Client: My target is the GTP-dependent dephospho-CoA kinase of Pyrobaculum arsenaticum: MTCYKLSRRRDLFAFPYPLTVWRDPPRSVEVVRDFVESYDIRHIYTVGDVVTRNFLEYGLAPTSVAVDEKTRRGIKVEGLGLYKRVIRVNNPPGYITEEAWAAVEEAVEGGVLIKVDGEEDMLSLAFIKLAPPRSVVAYGHYLGALVAIPVDWYRDSILRLFNYLEQCQQKA

The starting antibody Fv is: VH: EVQLLESGGDLVQPGGSLRLSCAASGFTFSSYAMSWVRQAPGKGLEWVSAISGSGGRTNYADSVKGRFTISRDNSQNTLYLQMNSLRVEDTAVYICAKDWVYWYGYFDYWGQGTLVTVSS VL: DIQMTQSPSSLSASVGDRVTITCRASQGISSWLAWFQQKPGKAPKSLIYAASKLQSKVPTQFSGSGSGTDFTLTISSLQPEDFATYYCQQYYDYPYTFGGGTKVEIK

How does it sit?

Consultant: All structures and binding outcomes here are computed predictions, not laboratory measurements. Numbering is sequential along each chain, and "heavy" or "light" marks binder residues.

Heavy Ser52, Ser54, Arg57 and Tyr102 hydrogen-bond to target Glu37. Heavy Trp100 and Val101 rest against target Thr63, while the light chain reaches target Arg42, Lys84 and Glu109. This is our first baseline, the design to beat.

Client: With light Tyr96 to Asp, does the binder attach better?

Consultant: No, it is predicted to attach less well. Tyrosine grazes target Arg42, but aspartate finds no steady partner despite its complementary charge. Heavy Tyr102 and Trp103 also lose hydrogen bonds, suggesting that the ring supports their loop.

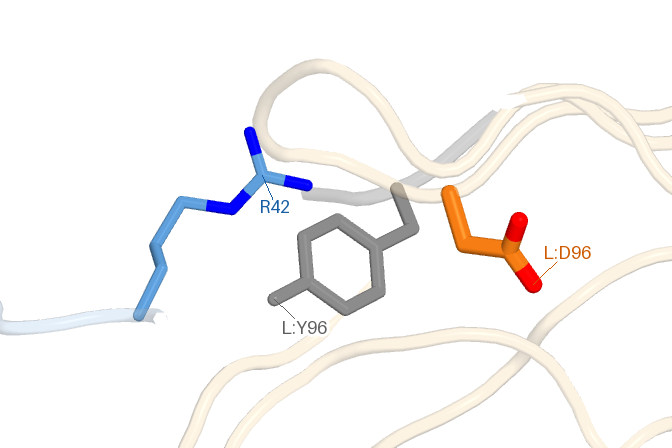
Light Tyr96 to Asp beside target Arg42, with the old side chain gray, the new one orange and the target blue. In every panel, a dashed line is a polar contact in that particular model; the discussion ignores those that don't recur across predictions.

Client: Would a variant with heavy Gly56 to Arg beat the baseline?

Consultant: Probably not; it is expected to fall short. Glycine only brushes target Glu37. Arginine forms salt bridges with target Asp34 and Glu37 but approaches the positive target Arg33, and the same heavy-loop hydrogen bonds disappear. Those costs may outweigh the bridges.

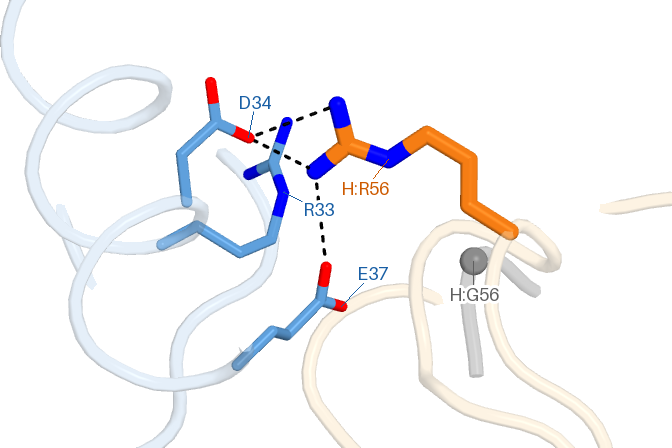
Heavy Gly56 to Arg, with target Arg33, Asp34 and Glu37.

Client: Suppose heavy Val101 to Ser is introduced. What happens to binding?

Consultant: It is predicted to improve greatly, making this the baseline. Valine presses on target Pro62 and Thr63, which serine merely skims, and heavy Tyr104 now reaches target Thr63 and the backbone of target Glu109. Valine branches close to the backbone, so removing it may let the loop settle.

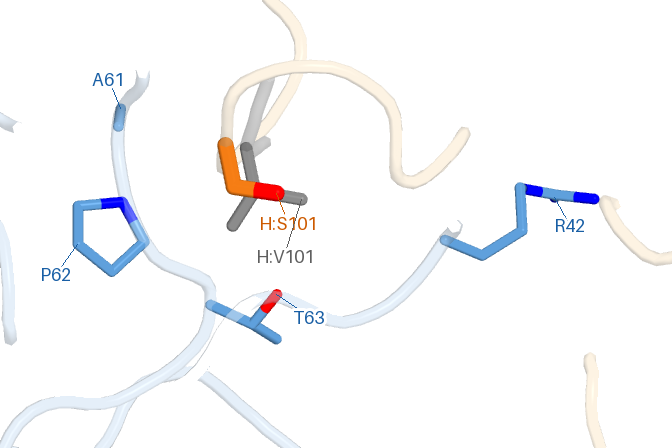
Heavy Val101 to Ser, with target Ala61, Pro62 and Thr63.

Client: Weaker or stronger: heavy Thr28 to Lys, Arg57 to His, Lys98 to Trp and Trp100 to Tyr?

Consultant: Far weaker, by prediction. Contacts at heavy 28 and 57 are unchanged, and heavy Trp98 gains target Leu82. Heavy Tyr100 gives up target Gly110 but bonds to the backbone of target Gly111. Hydrogen bonds to target Glu37 and Asp40 are lost elsewhere, though no single substitution can be blamed.

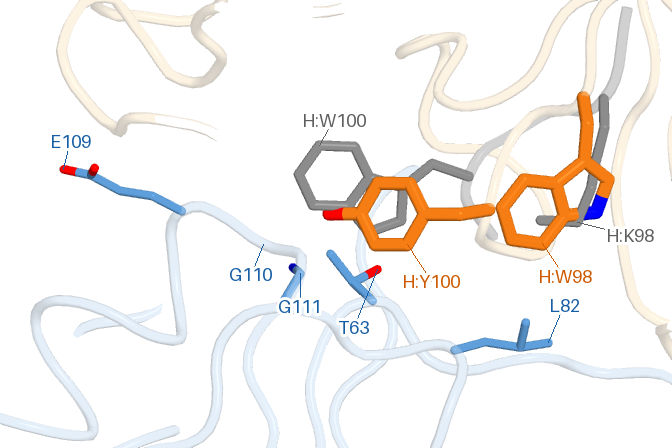
Heavy Trp100 to Tyr and Lys98 to Trp, with target Leu82, Gly110 and Gly111.

Client: Are heavy Ser30 to Gln, Arg57 to Asn, Ser101 to Tyr and Gly105 to Glu likely to strengthen binding?

Consultant: No, they are predicted to weaken it greatly. In the baseline, heavy Arg57 holds target Glu37 and the other three make glancing contacts. The variant cannot be placed reliably, so there are no new contacts to explain the drop.

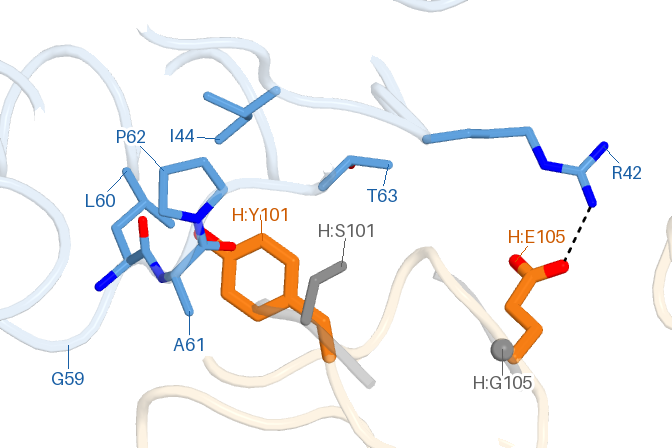
Heavy Ser101 to Tyr and Gly105 to Glu, with target Arg42, Pro62 and Thr63.

Client: Does it attach better with heavy Ser101 to Ala, plus light Gln55 to Glu and Ser56 to Asp?

Consultant: No, modelled binding is about as before. Alanine skims the same patch as serine, so the hydroxyl seems dispensable. Light Glu55 just reaches target Lys84, and light Asp56 lies against it as serine does, neither forming a salt bridge.

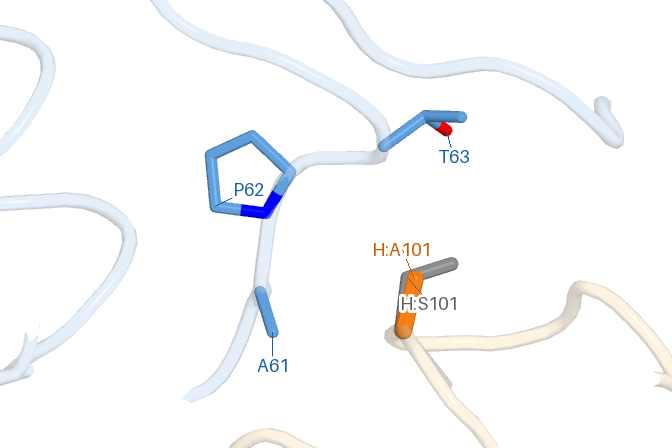
Heavy Ser101 to Ala, with target Ala61, Pro62 and Thr63.

Client: Would heavy Asn59 to Tyr, Ser101 to Phe and Trp103 to Phe, with light Gln55 to Glu and Ser56 to Asp, beat the baseline?

Consultant: Most likely, yes; predicted binding improves, and all five carry forward. Heavy Phe101 spreads beyond serine's reach, over target Pro62, Thr63, Leu82, Tyr83 and Gly111. Heavy Phe103 trades a hydrogen bond to target Asp40 for packing against target Val36, Glu37 and Arg42, and heavy Tyr59 newly grazes that arginine.

Light Glu55 now forms a salt bridge with target Lys84, with light Asp56 alongside. Burying more nonpolar surface plausibly offsets the hydrogen bonds that heavy Ser31 loses, but the credit belongs to the group.

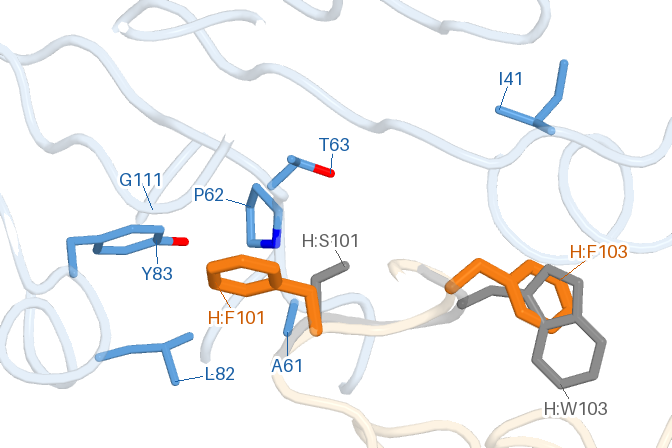
Heavy Ser101 to Phe and Trp103 to Phe, with target Pro62, Thr63, Leu82 and Tyr83.

Client: What happens with heavy Thr28 to Lys alone?

Consultant: Little change is predicted. Threonine has no steady contact, whereas lysine hydrogen-bonds to the backbone of target Glu57. A bond at the rim may do little more than replace one to water.

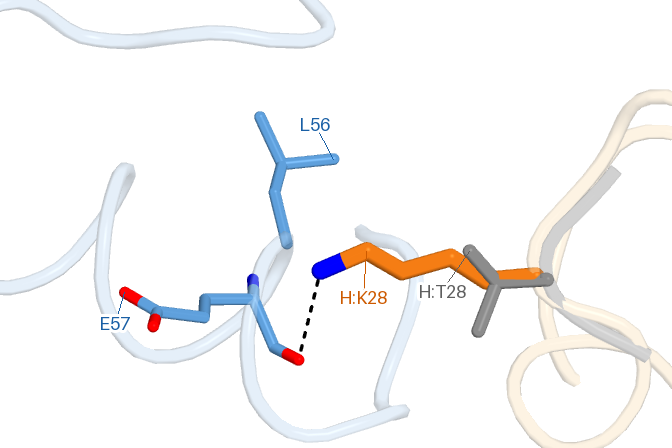
Heavy Thr28 to Lys, with target Leu56 and Glu57.

Client: Weaker or stronger: heavy Phe101 to Met with light Tyr92 to Trp?

Consultant: Neither, as modelled. Of phenylalanine's partners, methionine keeps only target Thr63 and Tyr83. Light Trp92 retains the backbone bond to target Arg134 and adds target Pro132. Either methionine suffices or the two substitutions cancel.

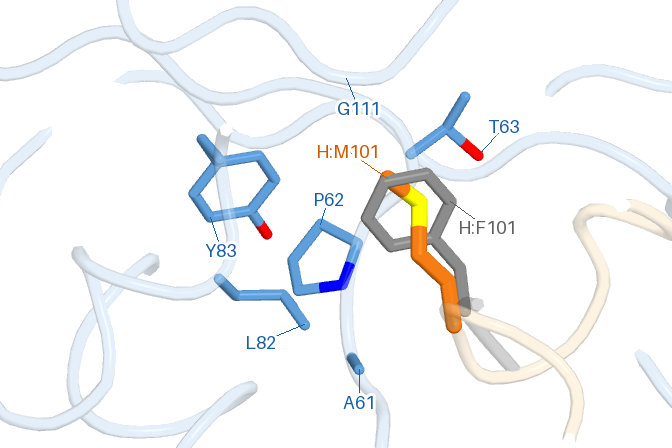
Heavy Phe101 to Met, with target Thr63, Leu82 and Tyr83.

Client: Are light Ser30 to Arg and Tyr92 to Glu likely to strengthen binding?

Consultant: No, the prediction is neutral. Arginine reaches target Pro132, which serine does not, while glutamate loses the bond to target Arg134 and only brushes target Arg42. An acid near arginines does not guarantee a salt bridge.

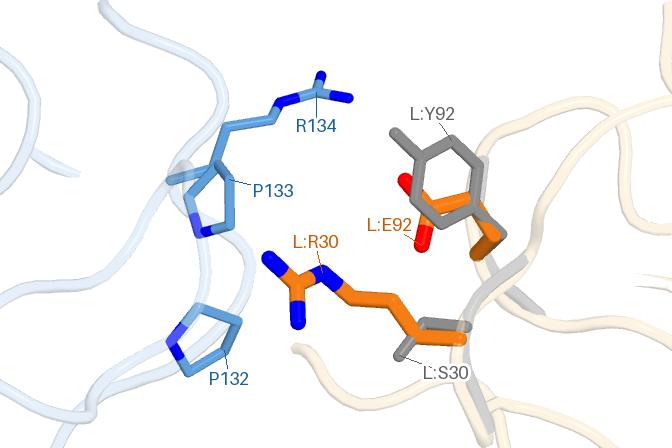
Light Tyr92 to Glu and Ser30 to Arg, with target Pro132, Pro133 and Arg134.

Client: Does it attach better after heavy Trp100 to Tyr, heavy Phe103 to Gly and light Ser31 to Arg?

Consultant: No, computed binding is weaker. Tyrosine keeps target Gly111 but loses tryptophan's hold on target Leu82 and Lys84, and glycine gives up phenylalanine's packing. Light Arg31 turns a faint contact with target Glu109 into a salt bridge, apparently too little to repay the lost aromatic surface.

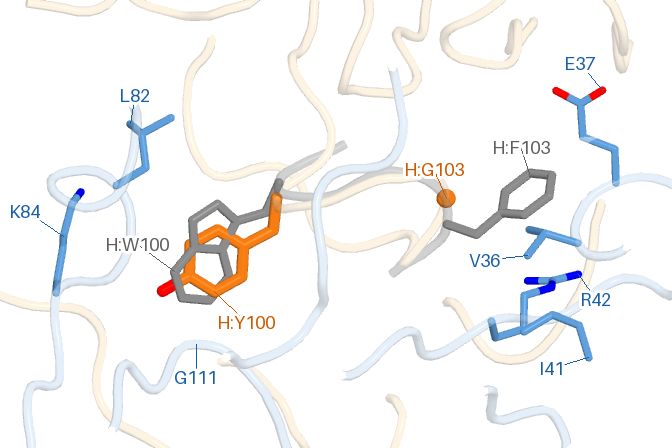
Heavy Trp100 to Tyr and Phe103 to Gly, with target Val36, Arg42, Leu82 and Lys84.

Client: Would heavy Thr28 to Lys with light Ser30 to Arg beat the baseline?

Consultant: Probably not; they are expected to be even. Both positions gain contacts, lysine with the backbone of target Glu57 and arginine with target Pro132. Light-chain salt bridges to target Glu109 and Arg42 disappear, perhaps cancelling any benefit.

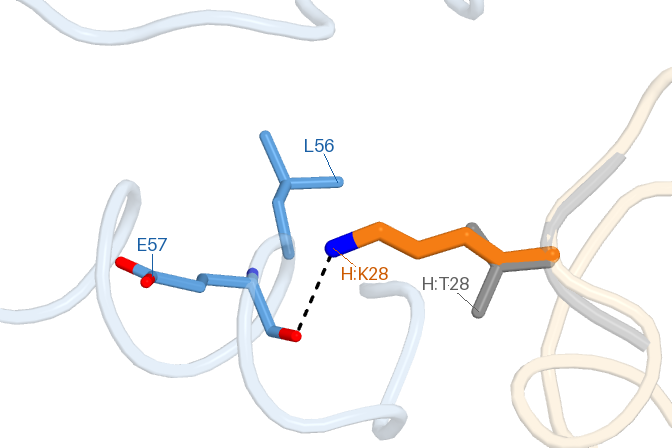
Heavy Thr28 to Lys, beside target Leu56 and Glu57.

Client: Suppose heavy Thr28 to Lys comes with heavy Ser30 to Arg. What happens?

Consultant: Predicted binding improves slightly, and both join the baseline. Where serine grazes target Gly59, arginine lies along target Tyr58 and Gly59 and bonds to the backbone of target Glu57. Heavy Ser31 regains its backbone bond to target Ala61. Lysine makes only faint contact and is neutral alone, which points tentatively to arginine or the pairing.

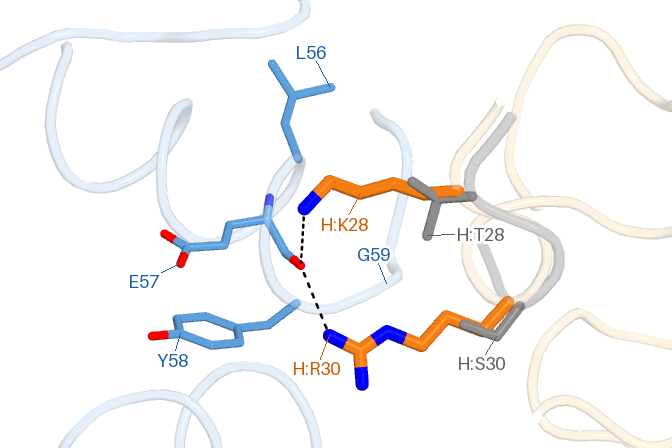
Heavy Ser30 to Arg and Thr28 to Lys, with target Glu57, Tyr58 and Gly59.

Client: Weaker or stronger: heavy Arg30 to Ser with light Ser31 to Trp?

Consultant: Neither, by prediction. Arginine's contacts go, while tryptophan rests on target Glu109, which light Ser31 hardly reaches. One may compensate for the other, or the arginine may matter little.

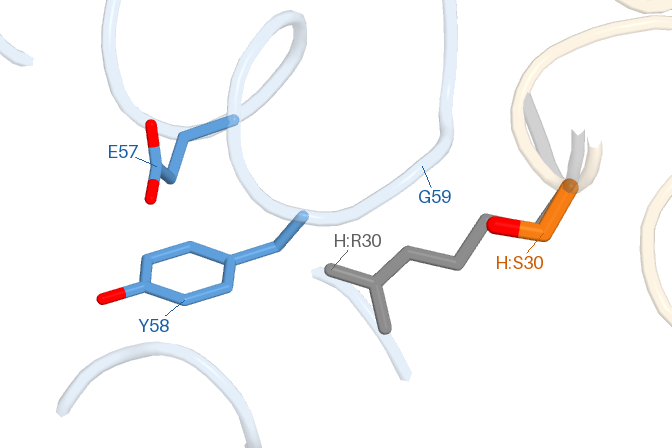
Heavy Arg30 to Ser, with target Glu57, Tyr58 and Gly59.

Client: Which design comes out best overall?

Consultant: The one combining heavy Thr28 to Lys, Ser30 to Arg, Asn59 to Tyr, Val101 to Phe and Trp103 to Phe with light Gln55 to Glu and Ser56 to Asp. Its interface is confidently modelled, and it is predicted to bind far better than the start.

Its sequence is: VH: EVQLLESGGDLVQPGGSLRLSCAASGFKFRSYAMSWVRQAPGKGLEWVSAISGSGGRTYYADSVKGRFTISRDNSQNTLYLQMNSLRVEDTAVYICAKDWFYFYGYFDYWGQGTLVTVSS VL: DIQMTQSPSSLSASVGDRVTITCRASQGISSWLAWFQQKPGKAPKSLIYAASKLEDKVPTQFSGSGSGTDFTLTISSLQPEDFATYYCQQYYDYPYTFGGGTKVEIK

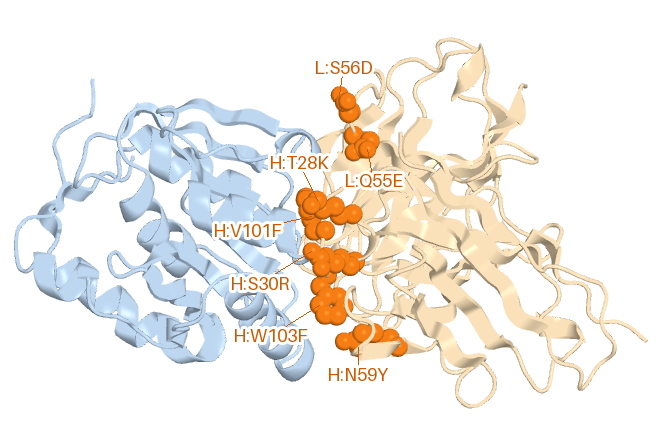
The final complex, with the target pale blue, the binder pale orange and side chains that differ from the start as orange spheres.

Client: What does this target want from a binder?

Consultant: The predictions favor an aromatic heavy loop: Trp100 and Phe101 around target Leu82, Phe103 against target Val36 and Arg42, and Tyr104 by target Glu109. Heavy 101 also accommodates serine, and alanine or methionine in combinations.

Around that core, they favor hydrogen-bond donors at heavy 52, 54, 57 and 102 for target Glu37, an acid at light 55 for target Lys84, and a base at light 53 for target Glu109. Arginine at heavy 30 may add a little.

They argue against valine at heavy 101, arginine at heavy 56 and aspartate at light 96. Shrinking heavy Trp100 or stripping the ring from heavy 103 also looks risky, though only combined substitutions show it. Extra charges at the rim mostly leave predicted binding unchanged.